# A minibinder for an archaeal Lrp/AsnC regulator

A tyrosine sits in a loop of the target, just past a methionine and a glycine, with a ring suited to nonpolar contact and a hydroxyl able to hydrogen bond. The target is an archaeal transcriptional regulator of the Lrp/AsnC family, and the binder is a 67-residue helical miniprotein.

Target sequence: MKNDPHDLALLELLKIDSRASVTSIAEKLGLARVTAHDRIAKLKRDGIIQRFTVDLNARAMGYELRAFIFARCERGNIDRRDIATKMCELPFVVRCNVIAGDWDLLIEVVSPSMDSLGDAILDELSKVGGIANTQTMVSFYDYAGKASSLR

Starting binder: HNLTFKERQEILLEQARAAAEELREILRKAERGEIDVDDDEIFELEDELENVEDLIDVIEFWIKFSQ

This is the structural model for those sequences.
């Protein structure tokens, strides 16, 4: 895909306000409304725009604790990608990365409390299978970076 | 004023379920041709429904663990 200046400007406007009307976007960019509509549709078809969503404040939802779980998978015939997919089915898992180095997975989770997190790890995460050991690191504060819109 | 975690989660769950049902009804009407919704609008509504359904799963899970 070529880097069209109008496409980049359009993506920046959507990053600021994803609910901006097609008419408003067209006016700000100096485009005909049909042109702006067609470019948004193309960006969706090409997979550049993945999903329209909102960022929710976990603490406002009552989930006061965020943590990162490093996991090492069992040796043998184990596909780490299958395990990561299963981890993402757990309701308390925000994201799971397959990583390089001494650990195999990095699992981001949210929880109402330390006790609830401990219970969820023992009761639910262990059921996924294929995990040899884990190390949990609790996050004190989290901040969104400038590149947070990139998945 | 001082609702427990479980009481707050139950209120959020009820609100989320209501929102999901409203989204499902809109999508059913569009599928049946009862309202005129273009493809971009359908895509946005489907994303919103998926987000709400995922949130319901999270809320339901933690209500279970608050017993």

All structures and outcomes here are computed predictions, and none has been checked by experiment. Each round alters the working design, meaning the best binder so far, and is judged against it. Changes always refer to the binder, and target residues are marked as such.

## The binder's second helix

Q: Round 1 tries F61->L, late in the second helix. How does it fare?

A: It ranks lower than the starting design, which remains the working design. Leucine is smaller than phenylalanine and has no ring, but neither binder can be placed reliably on the target, so contacts cannot explain the drop.

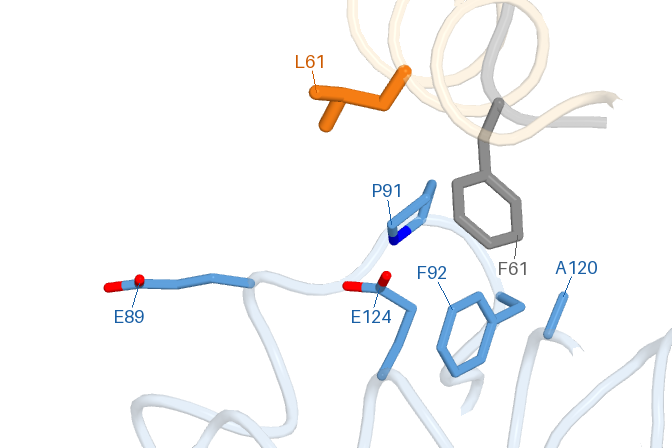
F61->L beside target P91, F92 and E124, with the old side chain gray, the new one orange and target residues blue. Each close-up shows one of several predicted models, with close polar atoms joined by dashes; the text follows the consensus of the predictions, so the two can differ.

Q: What does F43->I, early in the same helix, do in round 2?

A: It scores about level and is not kept. A branched hydrophobic side chain replaces an aromatic one, and the binder's position stays uncertain.

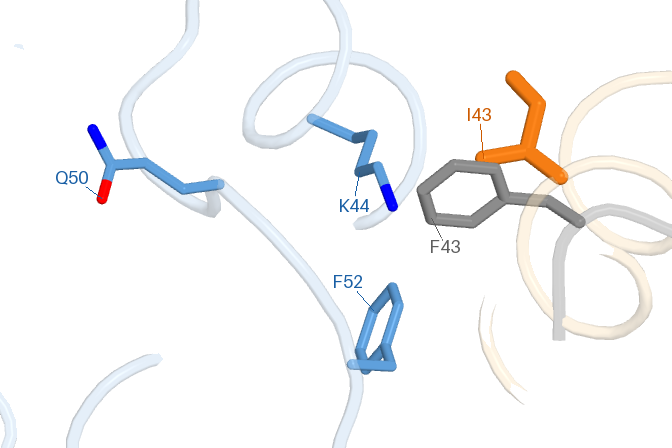
F43->I with target K44, Q50 and F52.

Q: Round 3 reverses a charge with E44->R. What follows?

A: The change is expected to help and enters the working design. The binder now takes up a well-defined position, with R44 hydrogen bonding to the backbone of target S18 and A20 and lying against target F52. Arginine can donate hydrogen bonds to a loop's carbonyl oxygens, which glutamate cannot, and this probably anchors the helix.

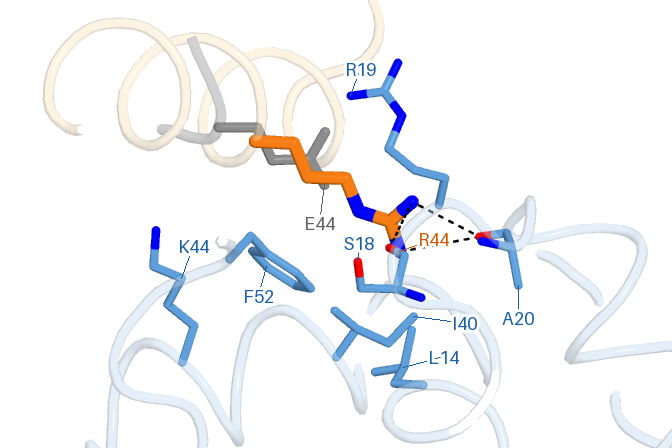
E44->R with target S18, R19, A20 and F52.

Q: How does R44->E/E48->V/V58->L compare in round 4?

A: It scores below the working design and is dropped. The placement becomes uncertain again. Previously R44 held the target's loop backbone, E48 formed a salt bridge with target R19, and V58 touched target Y63 and P91. Undoing the arginine is a likely cause, given round 3, though the other changes may contribute.

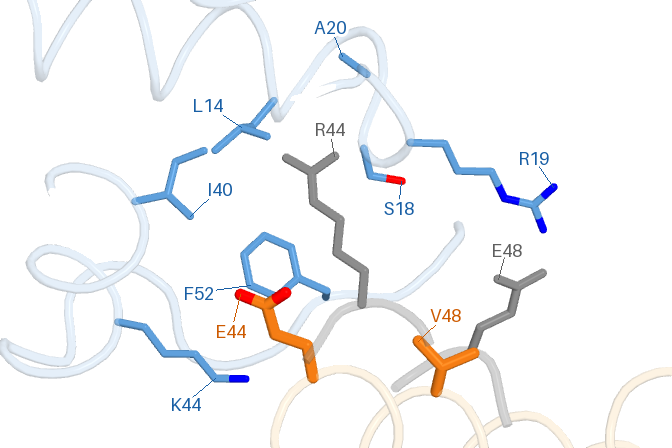
R44->E/E48->V with target S18, R19, A20 and F52.

## Around target Y63

Q: Round 5 makes W62->M, late in the second helix. What is the result?

A: It ranks far lower and is set aside. W62 nestles among target Y63, F92, P112, S116, A120 and I121, whereas the methionine variant has no dependable placement. A slim, flexible chain probably cannot cover this largely nonpolar surface as the broad indole ring does.

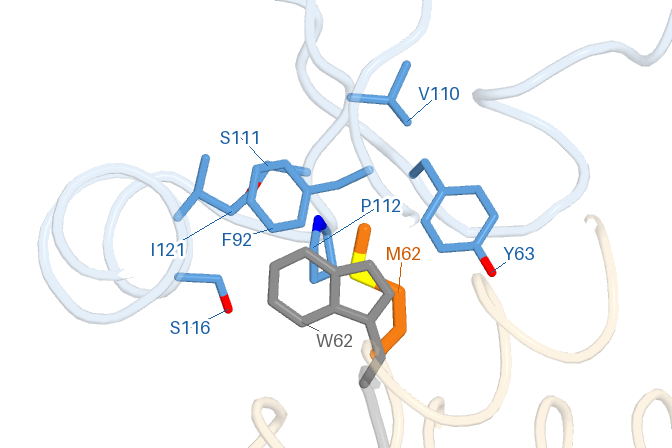
W62->M with target Y63, F92, P112, S116 and I121.

Q: And E41->Y/D47->E/W62->L in round 6?

A: This scores far below the working design, with no reliable position on the target, and is discarded. E41 only grazed target R19. D47 paired with target K44, lay against target R51 and F52, and hydrogen bonded to the latter's backbone. Losing W62 is the leading suspect after round 5, but the changes are not separated here.

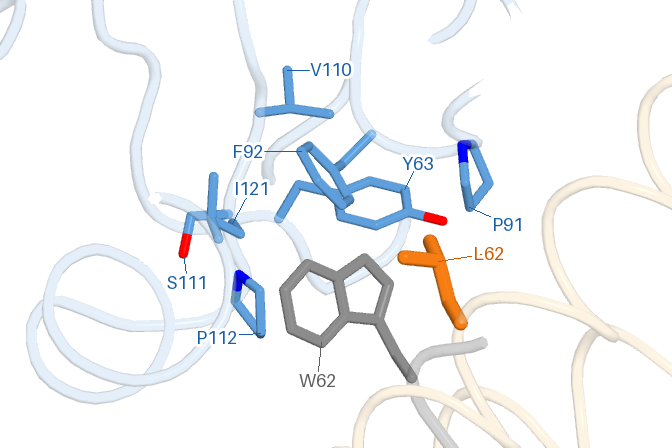
W62->L with target Y63, F92, P112 and I121.

Q: Round 7 turns to the first helix with Q9->F. What happens?

A: The change is expected to hurt badly, so Q9 stays. Its amide hydrogen bonds to target Y63 and to the backbone of target M61, while the side chain rests against that tyrosine. Phenylalanine is bulkier and can make neither bond, which may be why the binder loses its defined placement.

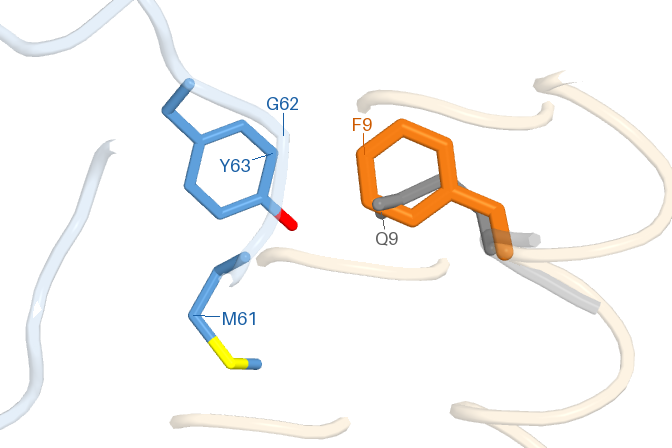
Q9->F, with the variant overlaid on the earlier design's pose, beside target M61, G62 and Y63.

## Along the second helix and the target's R51 to V54 stretch

Q: Round 8 lengthens two side chains with N51->Q/V58->L. Where does it rank?

A: It ranks higher, and both changes join the working design. N51 hydrogen bonded to target R51, T53 and the F52 backbone. Q51 gives these up, stays against target T53 and bonds to the target V54 backbone. L58 keeps valine's contacts with target Y63 and P91 and also reaches target F92. Extra reach plausibly suits both positions, but neither change can take the credit alone.

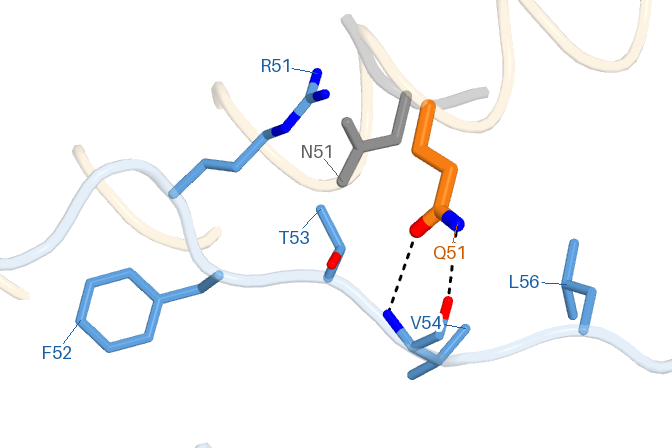
N51->Q with target R51, F52, T53 and V54.

Q: What comes of F43->I/F65->Y in round 9?

A: The score is about the same, so neither is adopted. Position 43 stays against target K44 and trades target A41 for F52. Near the helix end, Y65 retains only target A120 from the S116, D119 and A120 patch that F65 covered, and binder F61 slips off target A120. These lost contacts have no clear net cost.

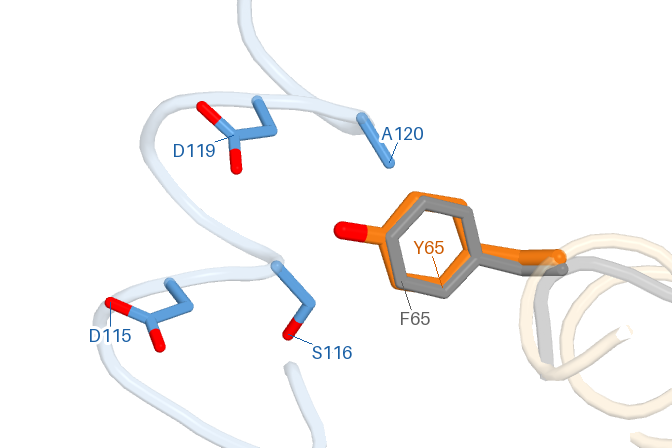
F65->Y with target S116, D119 and A120.

Q: Round 10 removes a charge with D47->S. What is the effect?

A: It ranks about even and is not taken up. Serine loses the salt bridge to target K44 but still meets target R51 and F52 and bonds to the latter's backbone. Binder D40 leaves target H37 to pair with the lysine, while F43 shifts from target A41 to R51 and F52. These rearrangements may offset the loss.

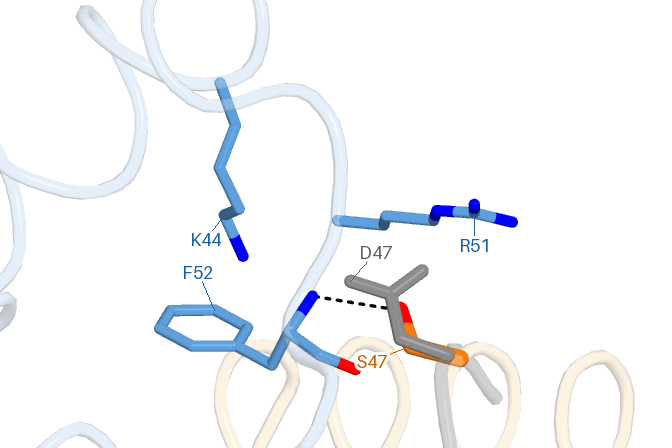
D47->S with target K44, R51 and F52.

## Facing target R33 to K44

Q: Round 11 puts D38->W in the loop between the binder's helices. How does it score?

A: It scores much as before, and D38 stays. A salt bridge to target R33 gives way to a ring that leans on target H37 and hydrogen bonds to it. The exchange appears roughly even.

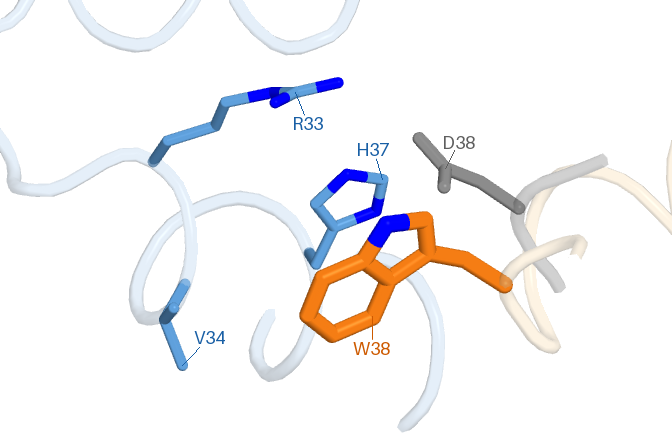
D38->W with target R33, V34 and H37.

Q: What about D38->N/F43->Y in round 12?

A: The ranking hardly moves, and the working design is unchanged. Neutral N38 only brushes target R33, while Y43 meets target A41 and K44 as phenylalanine did. Together with round 11, this suggests that the loop's salt bridge adds little.

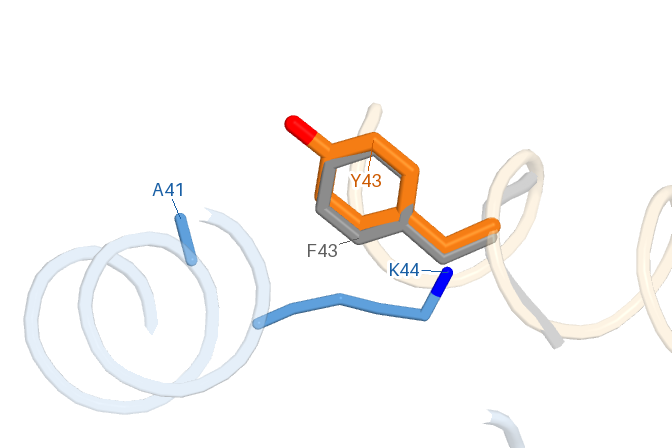
F43->Y with target A41 and K44.

Q: Round 13 tries D40->L at the start of the second helix. What is predicted?

A: It is expected to help and is carried forward. Aspartate lay against target H37, whereas leucine settles among target V22, I40 and F52. Covering this hydrophobic patch probably drives the gain. Nearby, binder E41 forms a salt bridge with target R19 and F43 reaches target F52, although R44 also comes close to the like-charged target R19.

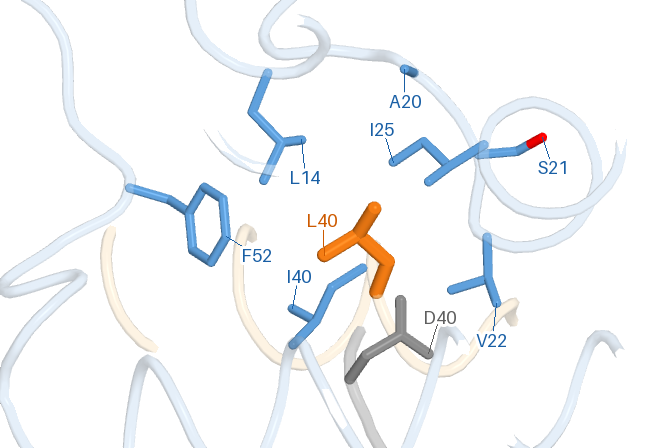
D40->L with target V22, I40 and F52.

## Around target R19, R51 and F52

Q: Round 14 combines D47->S/E48->Q/I59->F. How does the set do?

A: It scores above the working design, and all three are kept. S47 again gives up target K44 while preserving the contacts with target R51 and F52. Q48 skims target R19 as well as F52, and F59 skims target M61 as well as Y63.

Binder F43 leaves target A41 and spreads over target I49, Q50 and R51, while W62 loses target F92 and F65 loses target S116. The better seating of F43 may contribute, but the contacts do not single out a cause, and D47->S alone was neutral in an earlier design.

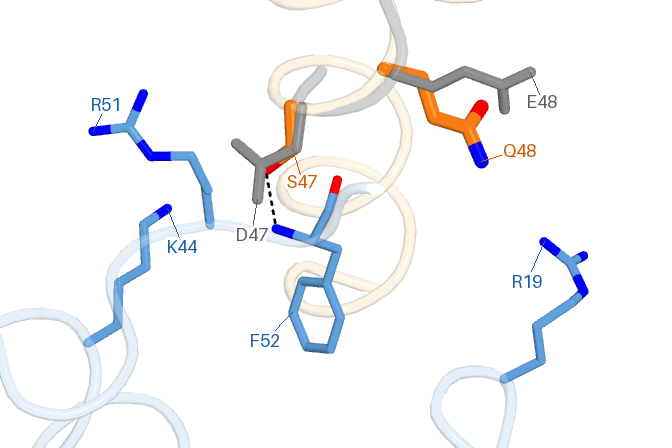
D47->S/E48->Q with target R19, K44, R51 and F52.

Q: Round 15 restores two acidic residues with L40->D/Q48->E. What is the outcome?

A: It ranks lower and is not retained. D40 forms a salt bridge with target K44 but abandons target V22, I40 and F52. Position 48 remains marginal, with only a light touch on target F52. Given round 13, the lost hydrophobic contact is the likelier cause.

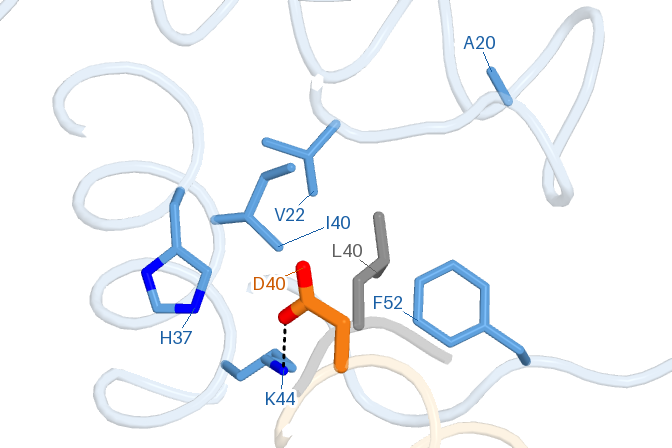
L40->D with target V22, I40, K44 and F52.

Q: What does E50->L, midway along the second helix, do in round 16?

A: It scores about level, so E50 stays. Neither side chain makes a lasting contact with the target, leaving the added hydrophobic surface with no apparent partner.

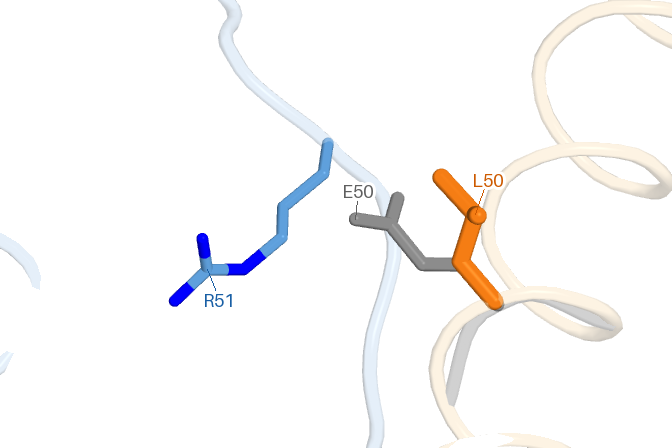
E50->L with target R51.

## The binder's aromatic residues and second helix

Q: Round 17 changes one residue in each helix with F5->L/F65->L. How does it compare?

A: The pair is expected to hurt, and both phenylalanines remain. L5 still meets target G62 and P112 but loses target Y63, and binder Q9 no longer rests against that ring. L65 only grazes target A120, where F65 lay against both target D119 and A120. The smaller side chains seem to cover too little surface, though their shares of the loss are unknown.

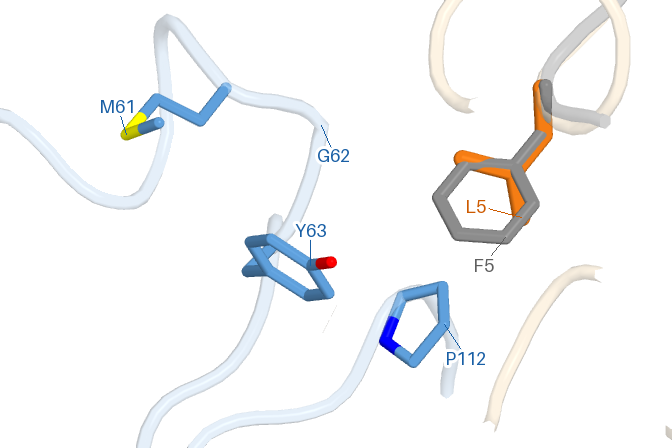
F5->L with target G62, Y63 and P112.

Q: Round 18 tries L40->E/E41->A/F61->Y. Where does it land?

A: It scores far below the working design and is dropped. E40 keeps only target I40 from leucine's patch, and A41 loses the salt bridge to target R19. Binder F43 also loses target I49, and R44 no longer lies against target R19.

Y61 retains target P91, F92 and E124, adds target A120 and hydrogen bonds to the glutamate, while W62 regains target F92. The losses near the start of the helix probably outweigh these gains, so the tyrosine itself cannot be judged.

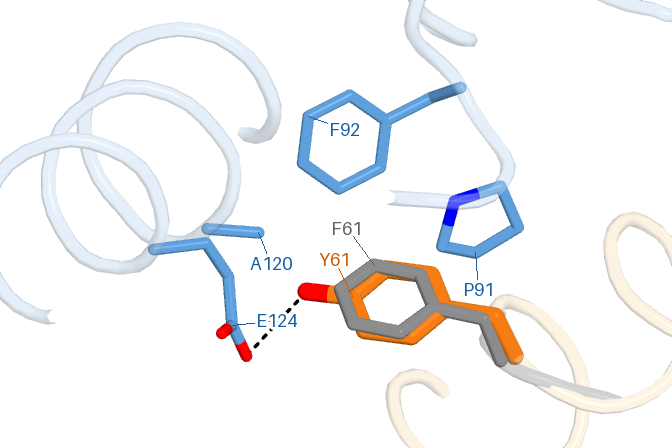
F61->Y with target P91, F92, A120 and E124.

## What the target asks of a binder

The best design overall is the one from round 14, carrying D40->L/E44->R/D47->S/E48->Q/N51->Q/V58->L/I59->F. It ranks far higher than the start, and its interface is predicted with confidence.

Final binder: HNLTFKERQEILLEQARAAAEELREILRKAERGEIDVDDLEIFRLESQLEQVEDLIDLFEFWIKFSQ

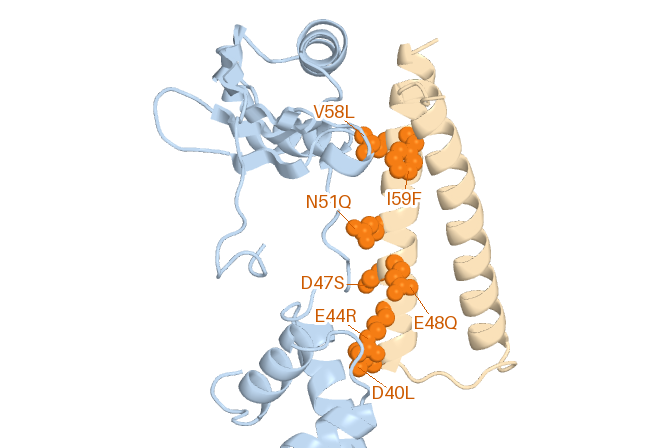
The final complex, with the target pale blue, the binder pale orange and side chains that differ from the start as orange spheres.

Around target F52, the predictions favor leucine at binder position 40 for the hydrophobic patch and arginine at 44 for the target S18 and A20 backbone. Binder E41 pairs with target R19, and S47 and Q51 bond to the backbone of target F52 and V54, although aspartate also serves at 47. Position 43 accepts several bulky side chains.

Around target Y63, they favor tryptophan at binder position 62 and hydrogen-bonding glutamine at 9. Binder F5, L58, F61 and F65 extend the nonpolar surface, with support from changes made in combination or without a reliable placement. Binder L12 and L55 cover target M61, but neither was varied.

Substitutions at binder positions 38 and 50 make little predicted difference. The predictions argue against acidic side chains at 40 or 44, a smaller residue at 62, phenylalanine at 9, and shrinking the rings at 5 and 65 together.